# Changes to a minibinder against a Neokomagataea response regulator

The target is a response regulator from the bacterium Neokomagataea, possibly a single domain of the protein. Its site is formed mainly by a helix near the N-terminus and a loop near the C-terminus. The binder is a helical miniprotein of 66 residues. All structures and binding effects described here are model predictions, not experimental findings.

Target sequence: MTHSRTALVVEDDFIIRLCLTEFLEGEGFSVAEASGLEEVEAILDGGTTFDVLITDYYLTNSTGPEVVSAARKKQPSLPVIYISGNDVAPDGTSPLARHLTKPYALEDVLSAIDALTISSSR

Starting binder: SILRNVRRAARSIEDEGLQLLLRFIEENIDNLEGLEERFRAAGGEEFPLPERVVRRFLREVRRRAQ

Predicted complex (target, then binder):
């Protein structure tokens, strides 16, 4: 395998972000990290593209939908995983998005990525 | 604070190895000197996580506490 999948992880809690990043790197991903919209915009301005965006729904000074909107200006079909508490009622009908509710298993993140990248790219 | 981050992570992610590591960090939050050595002394090498991951977590926690 000469291909490496690339993920953008957006999470304002540094321990949760570290958990996700280490798990995904252990699965062979290249991971870019951001704590909120400002850092996301800086990464996107650098020209990096991603196979998946994983974001908390609520961030300290921004929201997951705002992050997704910014990223999809560059990549209109970017697959997204939202992670939320039980106070978000996800619309589970989008082929470009999946929702995980806290608490979640790290393997569920990988399963969601696989479902999005296999299903959407076909 | 770091304690808030630890508790939030513990409530958010279902993983046995991470839960054990986060509990160890919480129990030692008031004395972070030699945290990696104390982790090894407490049998931390038996956690179901790669040693590299454990070492990175402990280093990041110590750095952010100071």

The target helix presents the hydrophobic residues F14, I15, I16, L18 and C19, flanked by acidic D13 and E22, while the stretch from K102 to L106 lies alongside. The binder meets this surface mainly with helix 1, the loop after it, and helix 4. Each mutant is made from and compared with the baseline, the best design up to that point, beginning with the starting binder. Changes always refer to binder residues.

## 1. S12H+E60R+V61L

For this binder, S12H+E60R+V61L is predicted to hinder binding severely. In the baseline, binder S12 in helix 1 rests against target K102 and forms a backbone hydrogen bond with target Y104. In helix 4, E60 lies against target L18 and V61 grazes target I15. The mutant cannot be placed reliably on the target. Added bulk or the charge reversal could be responsible, and the baseline is kept.

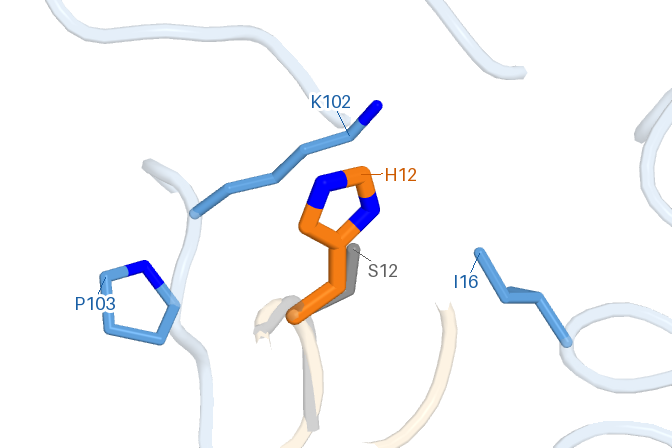
S12H near target I16, K102 and P103, with the old side chain in gray, the new one in orange and target residues in blue. These views use one predicted model apiece and draw its polar contacts as dashes; some don't hold up in repeat predictions, and the text doesn't count them.

## 2. S12T+L22F

Predicted affinity improves with S12T+L22F. Binder T12 keeps the K102 contact and the backbone bond to Y104, and now also packs against target I16 and Y104, plausibly through its extra methyl group. In helix 2, L22 only brushes target I15, whereas the larger F22 lies against both I15 and C19. Either change could improve hydrophobic packing, and both enter the baseline.

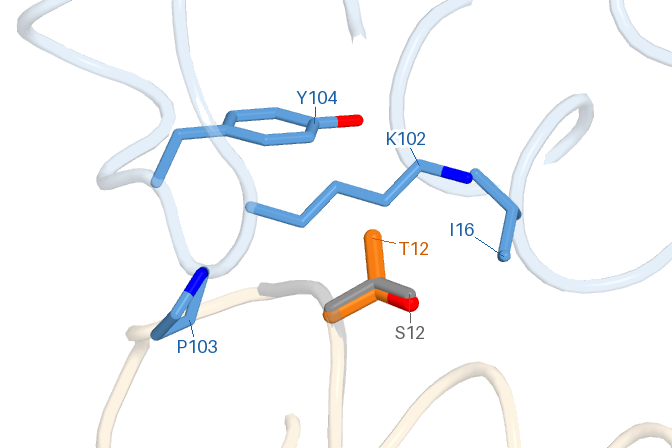
S12T with target I16, K102, P103 and Y104.

## 3. V53D

Binding-wise, the V53D variant is predicted to be impaired. Binder V53 in helix 4 packs against target E22, and aspartate puts a negative charge beside that acid. Packing of binder I13 on target Y104 and of binder R56 on target L18 is also lost. Charge repulsion is the likely cause, and V53 stays.

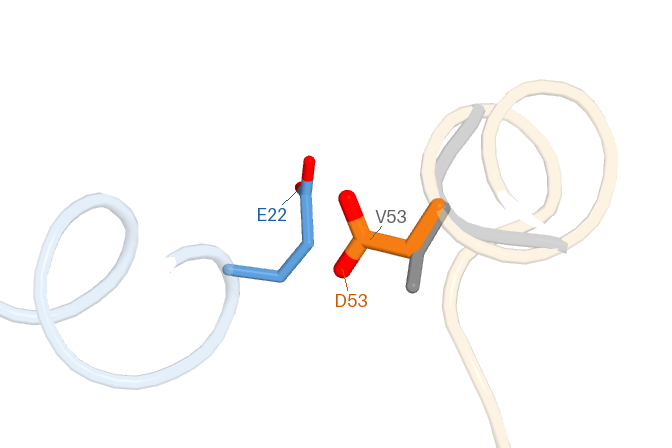
V53D beside target E22.

## 4. E14S+F57W+R64M

E14S+F57W+R64M merits a look because it sharply weakens predicted binding. In the binder loop, S14 keeps the backbone bond to target Y104 and adds hydrogen bonds to the Y104 and A105 backbone, but gives up packing on P103 and Y104. In helix 4, W57 touches target I15 and L18 in place of L18 and C19. M64 still meets target F14 and removes a like-charge approach to target R17.

Binder D15 gains contacts with target A105 and L106, while binder N5 loses its hydrogen bond to target D13. The new bonds apparently do not offset the losses, and the baseline stands.

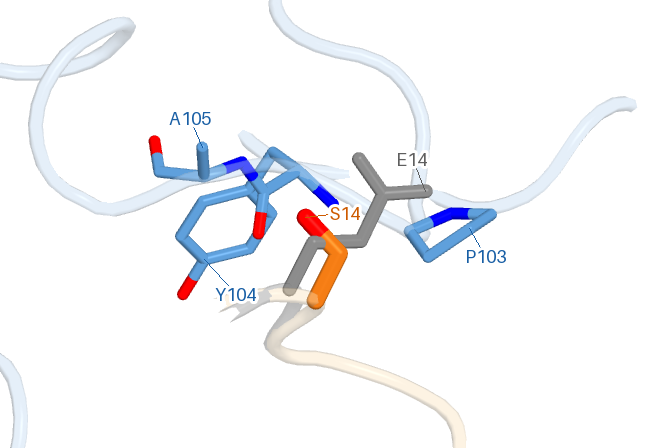
E14S with target P103, Y104 and A105.

## 5. R8V+L18I+V61I

R8V+L18I+V61I is expected to hinder binding. Binder R8 in helix 1 forms a salt bridge with target D13 and packs on D13 and I16, whereas the short, neutral valine hardly reaches either. Binder I18 in helix 2 retains the contact with target C19, and I61 gains one with target I15. The lost salt bridge is a plausible cause, though it is not tested alone. The mutant is set aside.

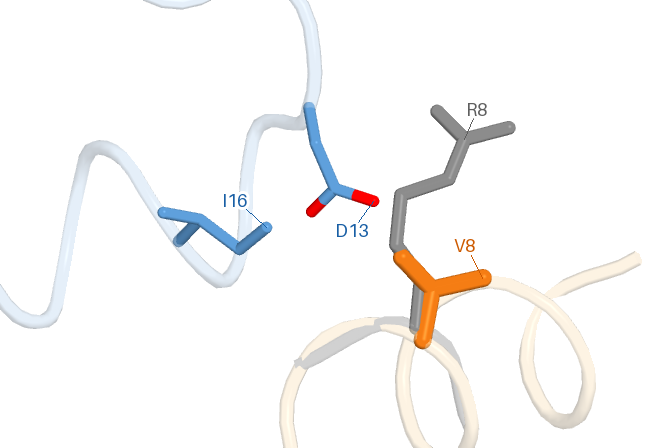
R8V with target D13 and I16.

## 6. A9Q+R64Q

Predicted affinity is heavily compromised by A9Q+R64Q. Binder A9 in helix 1 sits against target I15, and R64 against target F14, but the mutant yields no dependable binding arrangement. Glutamine may be too long and polar for the space alanine occupies, although R64Q may contribute as well. Neither change is kept.

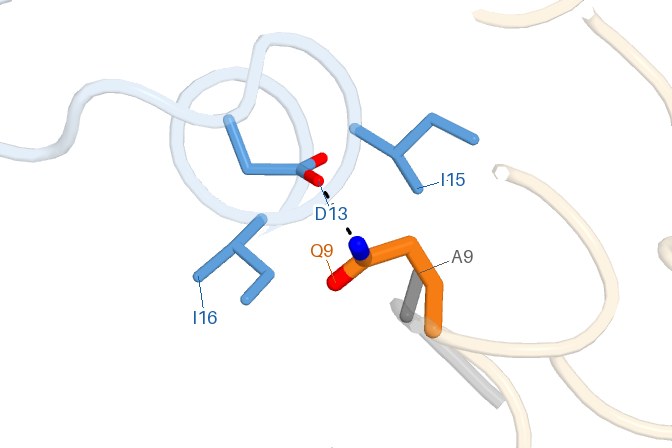
A9Q near target D13, I15 and I16.

## 7. F22M+R64I

In terms of modelled binding, the F22M+R64I variant is greatly impaired. Binder M22 holds target I15 but loses C19. I64 still touches target F14, without arginine's positive charge near target R17. Elsewhere in helix 4, R56 loses a salt bridge to target E25 and E60 loses contact with target L18. These losses may reflect a looser fit of that helix, but the two changes cannot be separated. The baseline is retained.

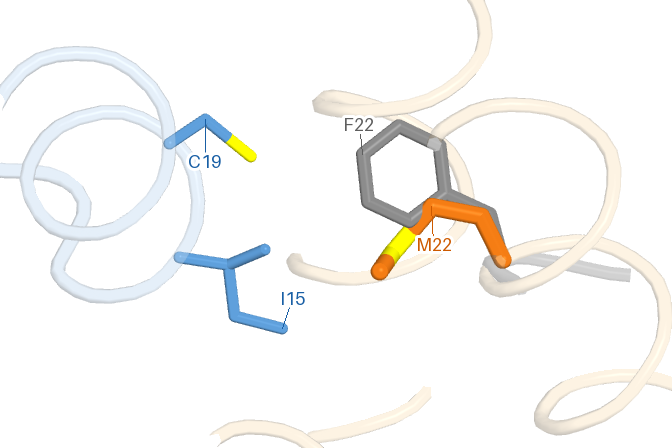
F22M with target I15 and C19.

## 8. I2T+F22L

I2T+F22L is of interest because it leaves predicted binding about where it was. Binder I2 in helix 1 packs on target F14, which threonine only skims. L22 gives up target C19 and most of its contact with I15, while binder F57 picks up target E22. Neither I2 nor F22 therefore seems essential. This hints that S12T supplies the gain in mutant 2, though I2T clouds the comparison. The baseline keeps I2 and F22.

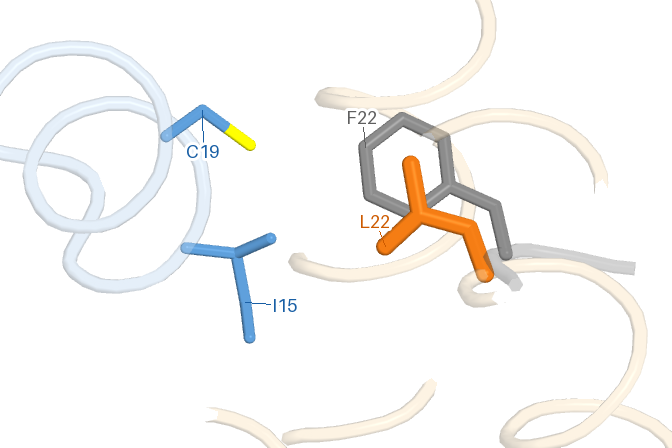
F22L with target I15 and C19.

## 9. R11K+D15R

For this binder, R11K+D15R is computed to hinder binding. Position 11 in helix 1 has only marginal contact with target P103 as either residue. In the loop, binder D15 rests on target L106, whereas arginine makes glancing contacts with F23, L106 and E107 and forms no salt bridge. The shorter side chain may seat better here, and the baseline remains.

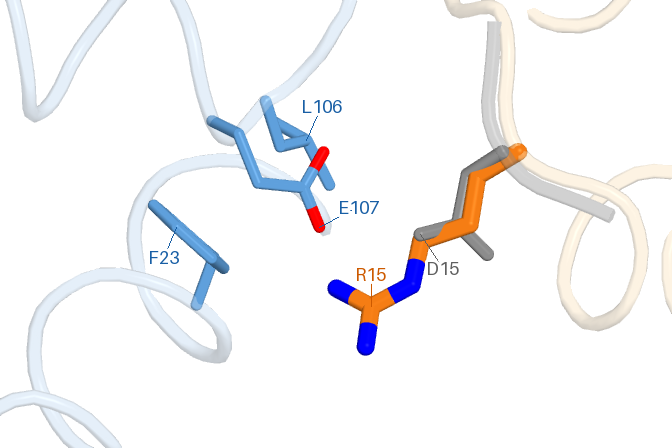
D15R near target F23, L106 and E107.

## 10. E14L

Predicted affinity is essentially unaltered by E14L. Leucine preserves the packing on target P103 and Y104 and the backbone bond to Y104, and adds contact with A105. The glutamate's charge thus appears dispensable, consistent with a position that works through its backbone and the nonpolar part of its side chain. With no clear gain, E14 stays.

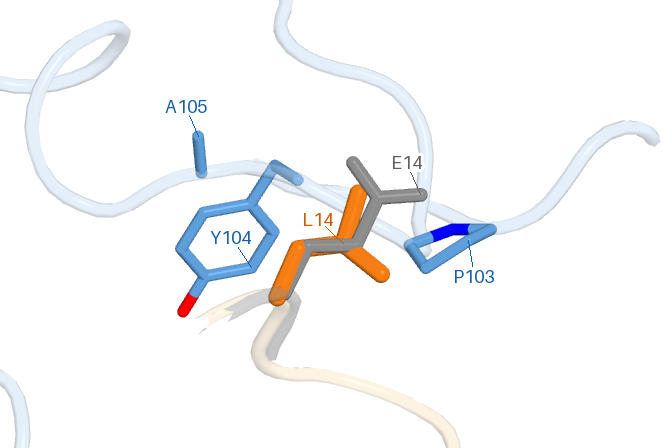
E14L with target P103, Y104 and A105.

## 11. R56I+R64I

Binding-wise, the R56I+R64I variant is predicted to be strongly impaired. Binder R56 lies along target L18 and E22 and forms salt bridges with E22 and E25. Isoleucine keeps only the L18 contact, while I64 again stays on target F14. Losing the charge pairs is probably costly, but R64I also appears in the much weaker mutant 7, so R56I cannot take sole blame. Both arginines remain.

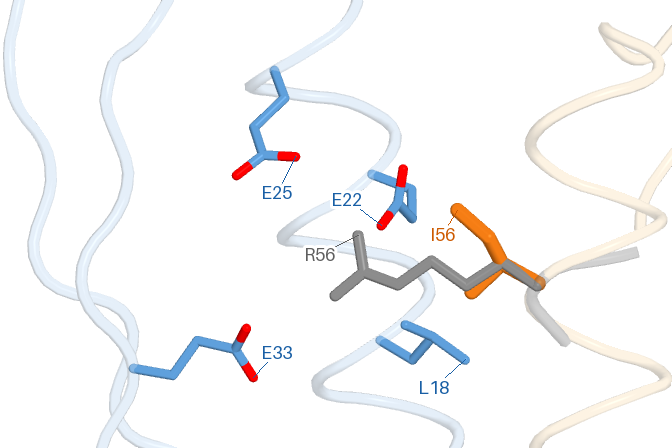
R56I with target L18, E22, E25 and E33.

## 12. T12R

T12R deserves attention because it weakens predicted binding. Arginine keeps the backbone bond to target Y104 and the contact with K102, but loses threonine's packing on I16 and Y104. It also brings a positive charge close to that lysine. Poorer fit and repulsion likely outweigh a new contact between binder E60 and target F14. T12 is retained.

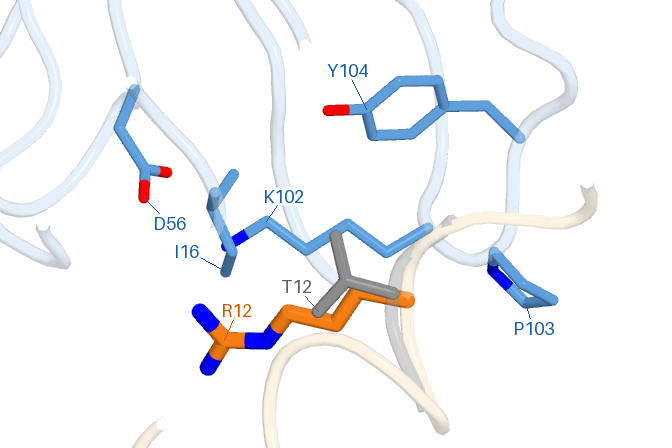
T12R among target I16, D56, K102, P103 and Y104.

## 13. L20F+F24E+E33D

L20F+F24E+E33D is predicted to help binding. Binder positions 20 and 24 lie in helix 2 and position 33 in a loop, and none touches the target consistently before or after. Binder V53 even loses its packing on target E22. The contacts do not explain the gain, which may arise within the binder's own fold. All three changes join the baseline.

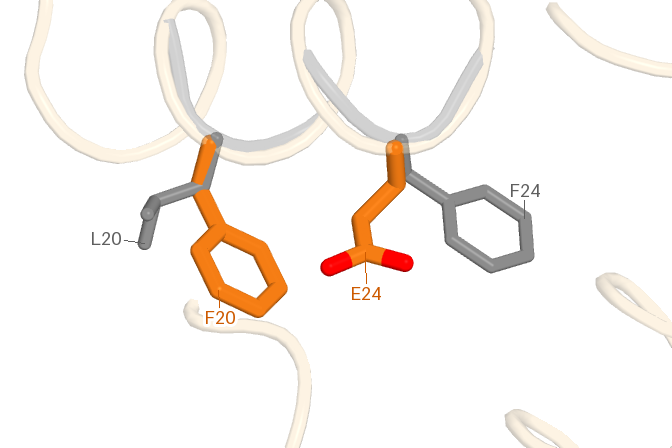
L20F and F24E, with no target residue close enough to be drawn.

## 14. T12R+F22I+E60R

Expected affinity is severely compromised by T12R+F22I+E60R. The baseline has binder T12 against target I16, K102 and Y104, F22 against I15 and C19, and E60 against L18. No trustworthy complex emerges for the mutant. T12R alone causes a smaller loss in mutant 12, so the other changes probably add to it. E60R is also present in mutant 1, which makes it a suspect without isolating it. The baseline holds.

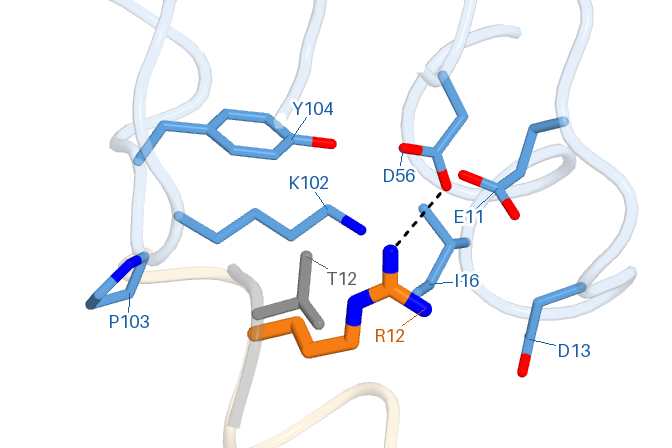
T12R among target E11, D13, I16, D56, K102, P103 and Y104.

## 15. E14Q+L18V+F22I

As for modelled binding, the E14Q+L18V+F22I variant is impaired. Binder Q14 keeps the contacts with target P103 and Y104, and V18 still touches target C19, but I22 no longer holds I15 or C19. Binder R8 gains a salt bridge to target D12 while approaching the like charge of K102, and binder D15 reaches target A105. Two β-branched residues in helix 2 may pack less well or destabilize it. None of the changes is carried forward.

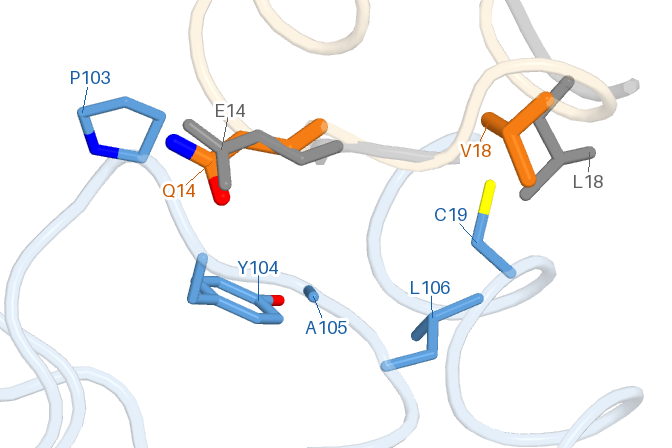
E14Q and L18V with target C19, P103, Y104, A105 and L106.

## 16. V54L

V54L is worth a look because it improves predicted binding. Position 54 has no persistent target contact as either residue, but its neighbours in helix 4 rearrange. Binder L49 now packs on target E22 and F23, and R52 hydrogen-bonds to the E22 backbone. In exchange, R56 loses its salt bridge to target E25, and F57 leaves target L18 and C19. Leucine may reseat the helix through packing within the binder. It enters the baseline.

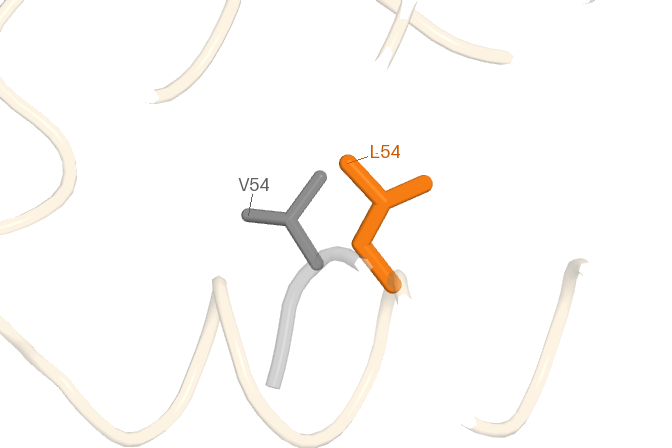
V54L, with no target residue near enough to be shown.

## 17. P50A

For this binder, P50A is expected to help binding. Neither proline nor alanine at this position, early in helix 4, makes lasting contact with the target, so the contacts offer no explanation. Alanine restores a backbone NH and favors helical structure, which may steady the segment carrying binder L49 and R52. The change is adopted.

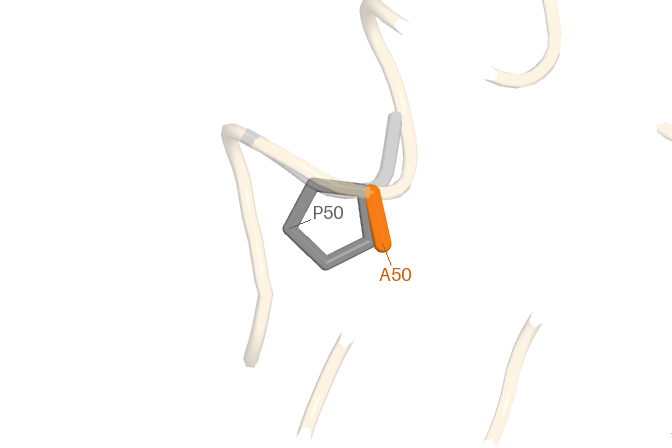
P50A, with no target residue within drawing range.

## 18. R8H+I13G+D15A

Predicted affinity falls steeply with R8H+I13G+D15A. In the baseline loop, binder I13 nestles among target I16, C19, Y104 and L106, and D15 rests on L106. Glycine and alanine lose these contacts, and the binder shifts on the target. H8 lies against target L106 and E107, having lost arginine's salt bridge to D13 and contact with I16.

Binder N5 leaves target D13 and F14 for I16 and the Y104 backbone, and binder I2 meets target I15. Removing a hydrophobic anchor and a charge pair together probably frees the binder to slide. The baseline is unchanged.

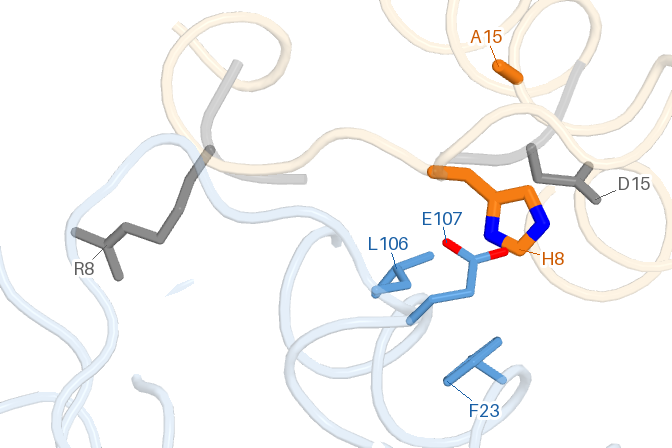
R8H and D15A with target F23, L106 and E107, with the old binder superimposed on the new pose.

## What the target wants from a binder

The best design is the starting binder with S12T+L20F+L22F+F24E+E33D+P50A+V54L. Its predicted binding is far better than at the start, and its interface is modelled with confidence.

Final binder: SILRNVRRAARTIEDEGLQFLFREIEENIDNLDGLEERFRAAGGEEFPLAERVLRRFLREVRRRAQ

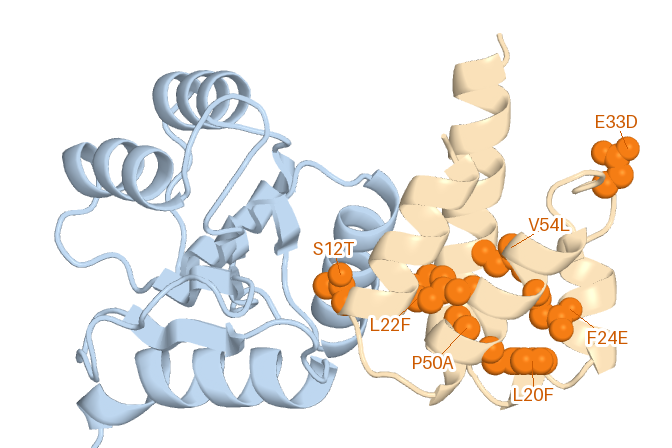
The whole final complex, with the target in pale blue, the binder in pale orange and side chains that differ from the start as orange spheres.

The predictions favor nonpolar packing on the target's hydrophobic patch. Binder V6, A9 and F22 cover target I15, binder L18 and F22 meet C19, and I13 fills the space among target I16, C19, Y104 and L106. Binder T12 and E14 form backbone hydrogen bonds with target Y104. A compact threonine suits position 12, while position 14 accepts glutamate or leucine, and position 22 appears to tolerate leucine.

Around this patch, the favored designs pair target acids with arginines. Binder R8 pairs with target D13, supported by a hydrogen bond from N5. Binder R52 and R56 pair with target E22, and R56 also reaches target E33. Binder L49 and V53 add nonpolar packing near E22, while F57, E60 and R64 lie against target F14. Positions without direct contact also count, with leucine preferred at 54 and alanine at 50.

The clearest things to avoid are an acid at binder position 53, beside target E22, and arginine at 12, beside target K102. Combined changes also argue for caution in enlarging A9, removing the I13 side chain, reversing the charge of D15 or E60, or replacing R8 or R56. Every mutant that replaces R64 is predicted to bind far worse, despite that arginine's proximity to target R17. It is never changed alone, but the predictions favor keeping it.